# Fitting a nanobody to ribosomal protein uS8

How does a binder grip a surface that is both charged and oily? This site on the bacterial small ribosomal subunit protein uS8 mixes arginine and lysine with nonpolar side chains and backbone groups that can form hydrogen bonds. The basic residues themselves have two characters, with a charged tip on a hydrocarbon stem. All structures and outcomes here are computed predictions, with no affinity measurements behind them.

The target: MPMTDPIADLLVRIQSGSHRGFEKIDVPASRMKVGLVRILKAEGFIANYKVMEDARKHPSIRIYLKYAGVRQEVIQGVRRISKPGLRIYRPYGAFSKRGDAGAVTIVSTPKGLLTDRQAFQAKVGGELLCQVW

The starting nanobody: EVQLVESGGGLVQAGGFLRLSCELRGSTSIFPVDAWFRQAPGKEREFVAGMGDRTIYAEFVKGRFTISRDNAKSTVYLQMSSLKPEDTAIYFCARLDPGYLNVLPEDYDYWGRGTQVTVSS

This is the structural model for those sequences.
């Protein structure tokens, strides 16, 4: 995954780590990544996370991956929607009360990072960052 | 043991000014988000202003309030001007650390006790 899309890199690392059955993964931290990972925890896709800081080094996020049972990863798929070269925006009315079962779209809005359901309820549109199921 | 202590509330006439302060004690900050919320009687707590990598204001603010931070004093401010009776509420400061700025009160981990602002007509 190229360094030019840190969101896509995060998603691929989470999916790959889950597929391989890792207990945890470490990624370079940023505010955006912390926001995404916080939503993933709140929506039940990961078990937990911790932001770690070395006083002289870049901070990192330790992400504790979640499994439904033996060799059964909770995350079934990830999709990067907006890309640096092609941004995808939708008004809040494009978000359905009915979403795909188990799928969450993460939206960057004037009210912060929200799920598609939260964006619908808050009546704000935004940039579709990614989807996780 | 993060503690948030608000001050600066009080009674003021419509059109008046107040400056709310929120002193942050005992925190170590990685990606801090600081915000002000308010709660009027019988209503839910609502976002007023927040500061992280950027600054967001609720639509009702309409340029009347300014959030700011003094890192040397570990203090967050809300400068309030052109106050209206509908601004009457308990004002709370909140912190999410580490976090990403948003308007959802349930995302904030640390809360002050609140300071009363009363605007008379």
């Amino acid at each position: 995954m190229p360094m030019t899309d840190p969101i896509a890199d995060l998603l691929v690392r989470i999916q790959s780590g889950s597929h391989r059955g890792f207990e945890k993964i470490d990624v370079p931290a940023s505010r955006m990544k912390v926001g995404l990972v916080r939503i993933l925890k709140a929506e039940g896709f990961i078990a937990n996370y911790k932001v770690m800081e070395d006083a002289r080094k870049h901070p990192s996020i330790r992400i504790y991956l979640k499994y439904a049972g033996v060799r059964q990863e909770v995350i079934q798929g990830v999709r990067r929607i907006s890309k640096p070269g092609l941004r995808i925006y939708r008004p809040y009315g494009a978000f359905s009360k009915r979403g795909d079962a188990g799928a969450v779209t993460i939206v960057s809005t004037p009210k912060g990072l929200l799920t598609d359901r939260q964006a619908f309820q808050a009546k704000v549109g935004g940039e579709l960052l990614c989807q996780v199921w | 043991e993060v503690q948030l202590v608000e001050s600066g509330g009080g009674l003021v006439q419509a059109g008046g000014f107040l400056r709310l302060s929120c002193e942050l004690r005992g925190s170590t900050s990685i990606f801090p988000v600081d915000a002000w919320f308010r709660q009027a009687p019988g209503k839910e707590r609502e976002f007023v202003a927040g500061m992280g990598d950027r600054t967001i204001y609720a639509e009702f603010v309409k340029g009347r309030f300014t959030i700011s931070r003094d890192n040397a004093k570990s203090t967050v401010y809300l400068q309030m001007s052109s106050l209206k009776p509908e601004d009457t509420a308990i004002y709370f400061c909140a912190r999410l650390d580490p976090g990403y700025l948003n308007v959802l009160p349930e995302d904030y981990d640390y809360w002050g006790r609140g300071t009363q602002v009363t605007v008379s007509s």

Numbering runs sequentially along each chain and follows no antibody scheme. Every substitution is in the nanobody, and each design is made from and compared with the template, the best design so far.

## Y100G

What happens when a ring gives way to glycine? Y100, in CDR3, rests against target R31, M32, G35 and L113. Y100G is predicted to be strongly deleterious. Glycine only grazes target G35, and new backbone hydrogen bonds from binder P98 do not compensate. The tyrosine probably fills space that glycine leaves empty.

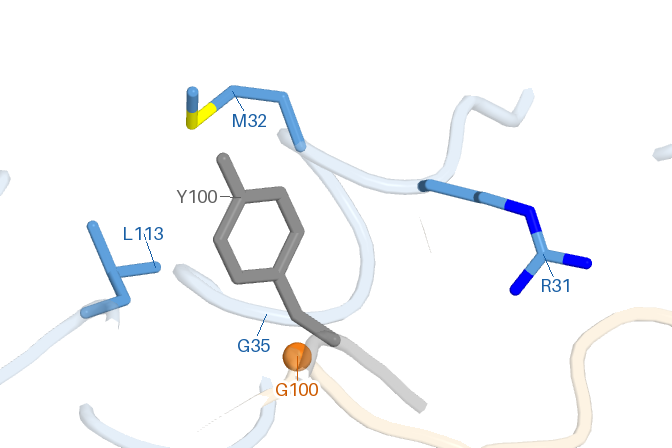
Y100G beside target R31, M32, G35 and L113, with the old side chain gray, the new one orange and target residues blue. Here and below, any dashes link polar atoms that lie close in one sampled model; the text follows the consensus of the predictions, so the two can differ.

## L96F+V103Y

What do two added rings do in CDR3? L96 lies against target R38, while V103 touches target K111 and shares a backbone hydrogen bond with it. Predicted affinity decreases. Those contacts survive, and Y103 also reaches target L114 and A122, though binder I30 leaves target E53. Extra contact does not guarantee a better fit, and neither substitution can be blamed separately.

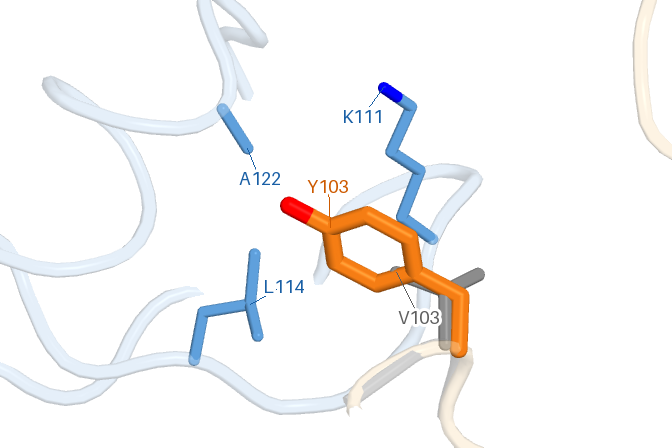
V103Y with target K111, L114 and A122.

## D107E

Does the length of an acid matter? D107, in CDR3, hydrogen-bonds to target R38 through its backbone. D107E is predicted to be neutral, so the template stands. Glutamate keeps that bond and adds a salt bridge to the same arginine. The cost of ordering and desolvating a flexible side chain may cancel the gain.

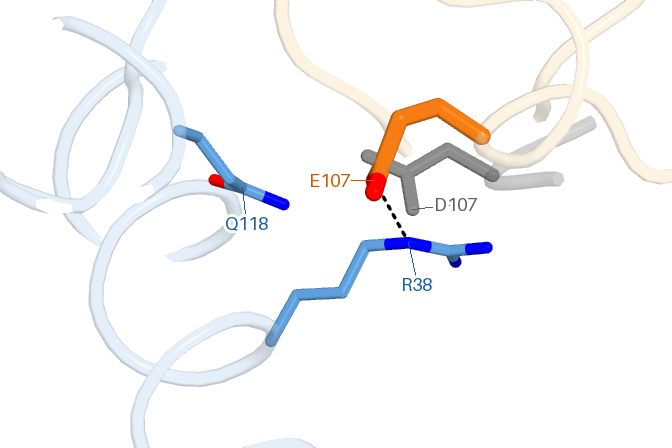
D107E with target R38 and Q118.

## F31I

Can a branched side chain stand in for a ring? F31, in CDR1, nestles among target A29, S30, R31, V34 and P59. Predicted affinity decreases sharply with F31I. No reliable binding geometry emerges, which suggests that this spot needs the shape of phenylalanine as well as its nonpolar character.

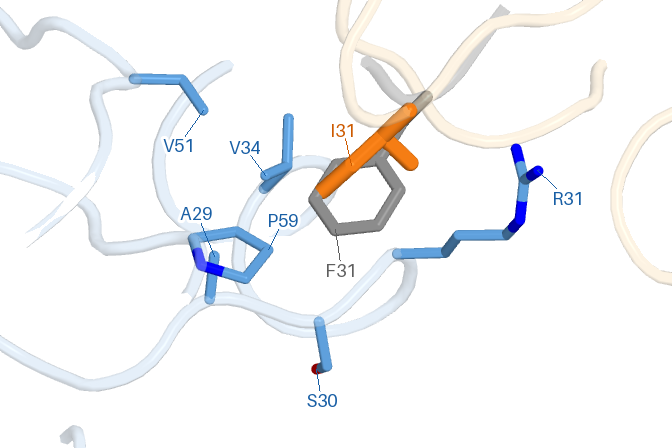
F31I with target A29, S30, R31, V34, V51 and P59.

## L104M

What about a longer, unbranched side chain? L104, in CDR3, leans on target L114. L104M is predicted to be beneficial and becomes the template. Methionine keeps that contact and extends to target Q118, plausibly because it can bend along the surface. Backbone hydrogen bonds also appear from binder F31 and G99 to target R31, and from binder P98 to target R38.

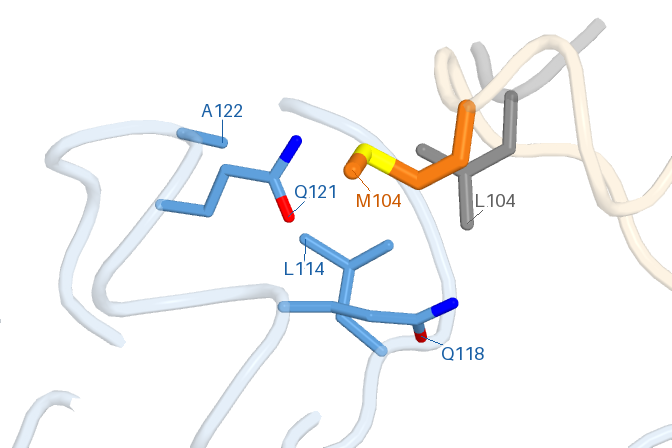
L104M with target L114, Q118, Q121 and A122.

## N102S

How does a smaller polar residue fare? N102, in CDR3, sits against target G112 and L114. N102S is predicted to be strongly deleterious. Serine merely brushes target K111 and G112, and hydrogen bonds vanish between binder R54 and target T109, and between binder P98 and target R38. In this template, the shorter side chain may leave the loop less well supported.

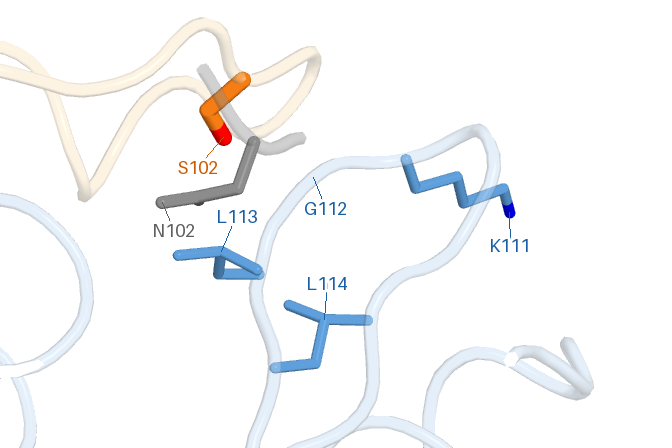
N102S with target K111, G112, L113 and L114.

## Y100R+V103L

How does CDR3 respond to a new charge and a longer aliphatic residue? Y100 covers target R31, M32 and L113, and V103 pairs with target K111. Predicted affinity decreases. Both replacements keep their partners, but binder I56 leaves target K111, and the hydrogen bonds from binder R54 and P98 disappear. An arginine beside target R31 may be repelled, although this design cannot separate that effect from the leucine's.

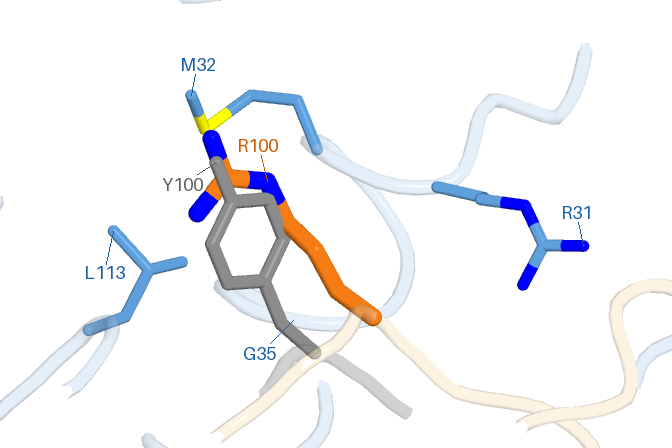
Y100R with target R31, M32, G35 and L113.

## R54Y+N102S

What happens when CDR2 and CDR3 change together? R54, in CDR2, hydrogen-bonds to the backbone of target T109, and N102 contacts target G112 and L114. The pair is predicted to be beneficial, and both substitutions enter the template.

Y54 and S102 touch the target only lightly. Binder E106 gains a hydrogen bond to target Q118, while binder P98 loses its bond to target R38. Since N102S alone did badly on the same template, R54Y makes the difference when serine is present. The contacts do not explain why, though removing a positive charge near a basic surface may help.

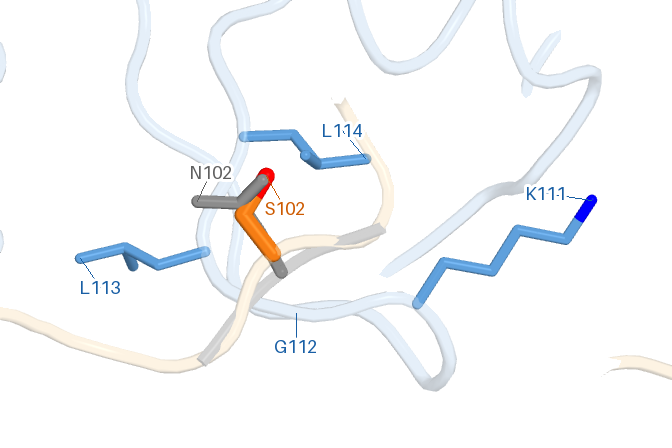
N102S, from the R54Y+N102S design, with target K111, G112, L113 and L114.

## G52D+I56V

What comes of adding an acid and trimming a side chain in CDR2? G52 skims target R31, and I56 rests on target K111. A large decrease in predicted affinity follows. D52 presses against target R31 without forming a salt bridge, while V56 loses the lysine and only grazes target P110. Either a crowded aspartate or the lost packing could be responsible.

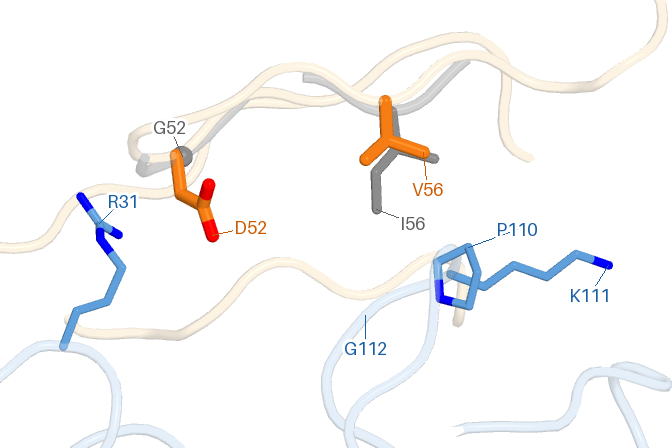
G52D+I56V with target R31, P110, K111 and G112.

## F31L

Will leucine serve in place of the CDR1 ring? F31 now contacts target S30, R31 and V34, with a backbone hydrogen bond to that arginine. F31L is predicted to be strongly deleterious. The model cannot place the nanobody with confidence. Like isoleucine, leucine lacks the broad, flat face that this spot seems to need.

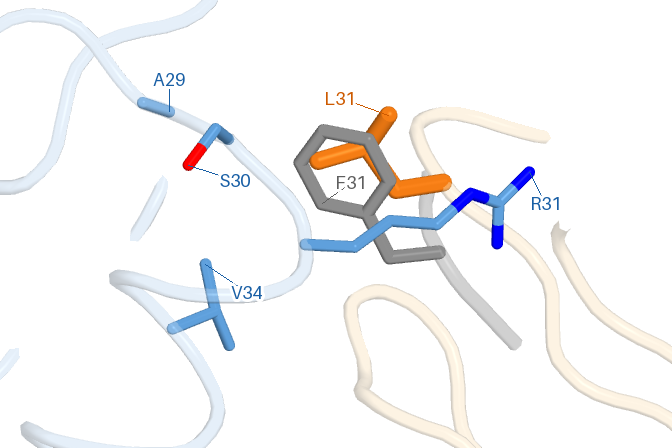
F31L with target A29, S30, R31 and V34.

## I30D+V33T

How does a more polar CDR1 behave? I30 lies on target P59, and V33 just reaches target R31. Predicted affinity decreases steeply, and no dependable complex is found. Aspartate is a poor partner for a nonpolar proline ring, but threonine might also disturb the loop, so the cause stays open.

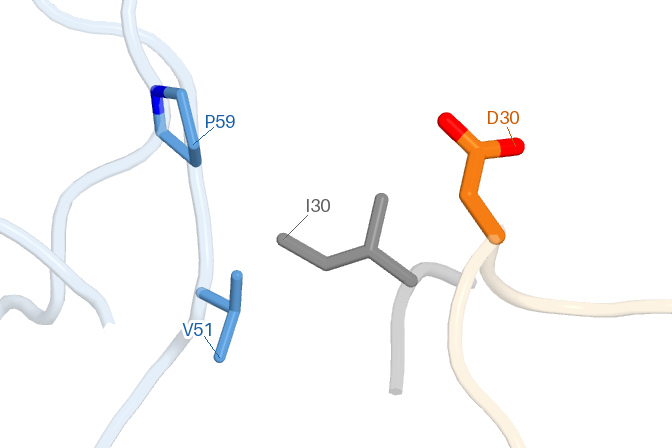
I30D, laid onto the earlier design's pose, with target V51 and P59.

## Y100E

What does an acid do beside a target arginine? Y100 packs against target R31, M32 and L113. Y100E is predicted to be strongly deleterious, leaving the binding geometry uncertain. Together with the glycine and arginine designs, this suggests that the position needs a large, uncharged surface more than an opposite charge.

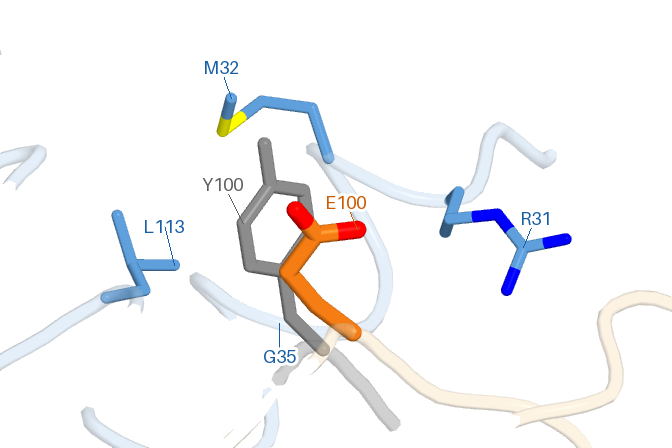
Y100E with target R31, M32, G35 and L113.

## V103F

What does phenylalanine do in place of the CDR3 valine? V103 both touches target K111 and hydrogen-bonds to it, backbone to backbone. Predicted affinity decreases greatly. F103 still meets the lysine, but the hydrogen bond is gone, as is the backbone pairing of binder L101 with target L113. Binder I56 and L96 also lose their packing. The ring probably displaces the loop. Tyrosine and leucine kept the bond to target K111, so bulk need not break it, though their designs also fell behind.

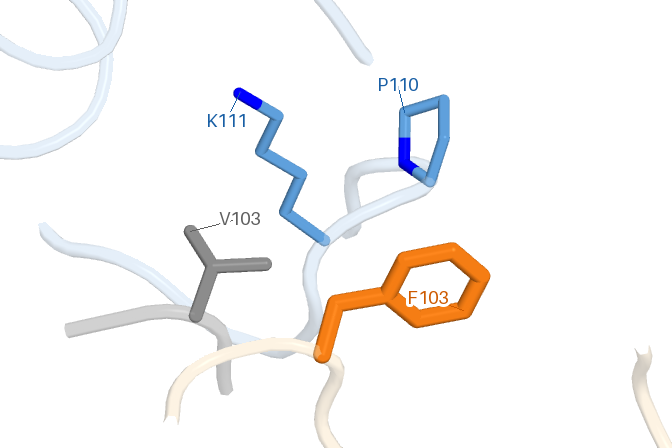
V103F with target P110 and K111.

## F31M+D109N

What follows from exchanging a ring for a flexible chain and an acid for an amide? F31 contacts target S30, R31 and V34, and D109, in CDR3, forms a salt bridge with target R38. The combination is predicted to be strongly deleterious. No trustworthy arrangement of the two proteins results. Losing the ring could be enough, given the earlier substitutions there, so the salt bridge's own worth remains unknown.

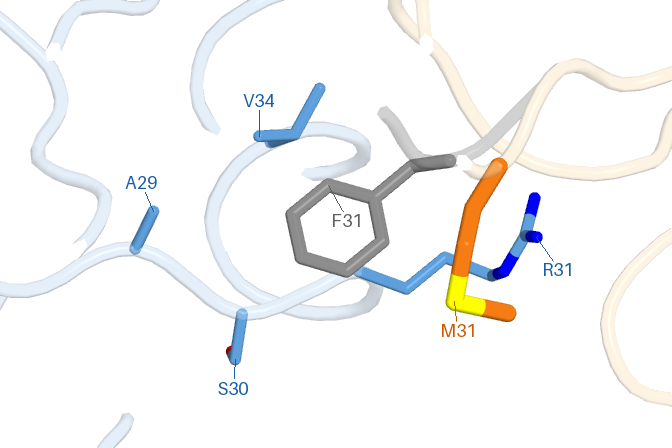
F31M, laid onto the earlier design's pose, with target A29, S30, R31 and V34.

## L96I

Does it matter where a side chain branches? L96 lies against target R38. With L96I, predicted affinity increases, and this design becomes the template. Isoleucine touches the same arginine, so the contacts offer no explanation. Branching nearer the backbone may steady the base of CDR3.

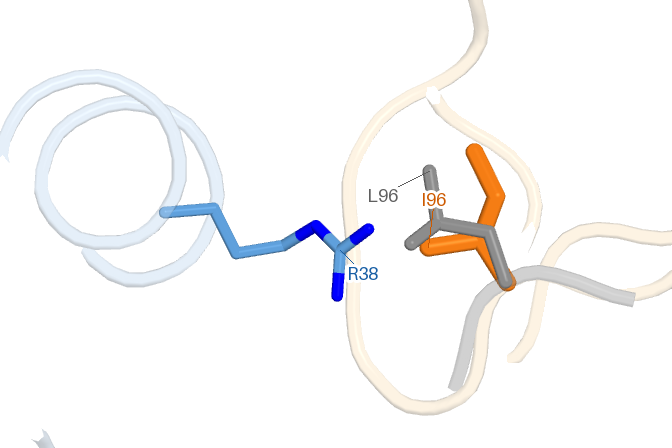
L96I with target R38.

## F31L

How does leucine fare in CDR1 on this template? F31 touches target A29, S30, R31 and V34 and keeps its backbone hydrogen bond to the arginine. Predicted affinity decreases sharply, again with no credible placement of the nanobody. The apparent need for the ring persists after the change in CDR3.

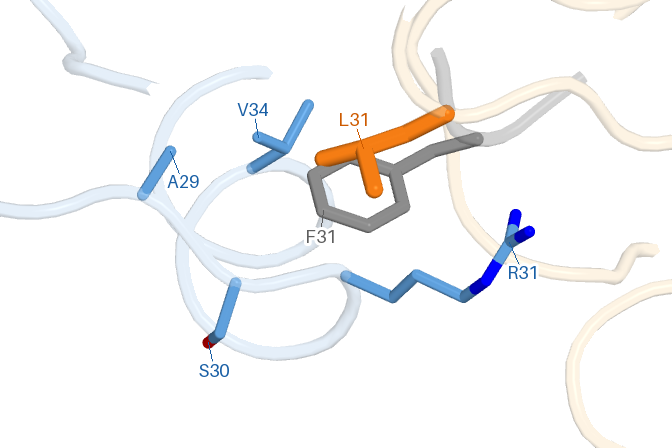
F31L with target A29, S30, R31 and V34.

## The resulting nanobody

The best design carries R54Y+L96I+N102S+L104M. Its predicted affinity is far higher than that of the starting nanobody, and its interface is modelled with confidence.

Its sequence: EVQLVESGGGLVQAGGFLRLSCELRGSTSIFPVDAWFRQAPGKEREFVAGMGDYTIYAEFVKGRFTISRDNAKSTVYLQMSSLKPEDTAIYFCARIDPGYLSVMPEDYDYWGRGTQVTVSS

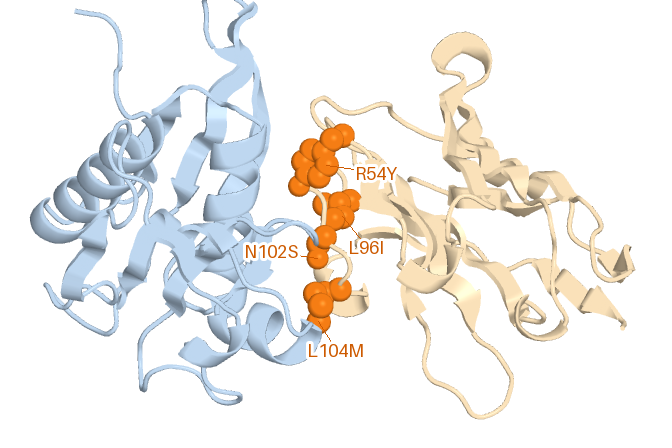
The whole final complex, with the target pale blue, the binder pale orange and the side chains that differ from the start as orange spheres.

## What this target asks of a binder

The predictions favor two aromatic anchors around target R31: binder F31, which also meets target V34, and binder Y100, which also covers target M32 and L113. They favor a compact valine at binder position 103, with binder V103 and L101 pairing backbone to backbone with target K111 and L113. Methionine suits binder position 104, near target Q118 and Q121, and isoleucine suits position 96, against target R38.

The final model also keeps nonpolar binder I30 and I56 on the target and has salt bridges from binder D53 to target R31 and from binder D109 to target R38, though none of these residues was changed alone. Either acid serves at binder position 107.

The predictions argue against non-aromatic residues at binder position 31, glycine or a charge at 100, extra bulk at 103, and serine at 102 unless tyrosine at 54 accompanies it. On this basic surface, they favor a close fit over simply adding negative charge.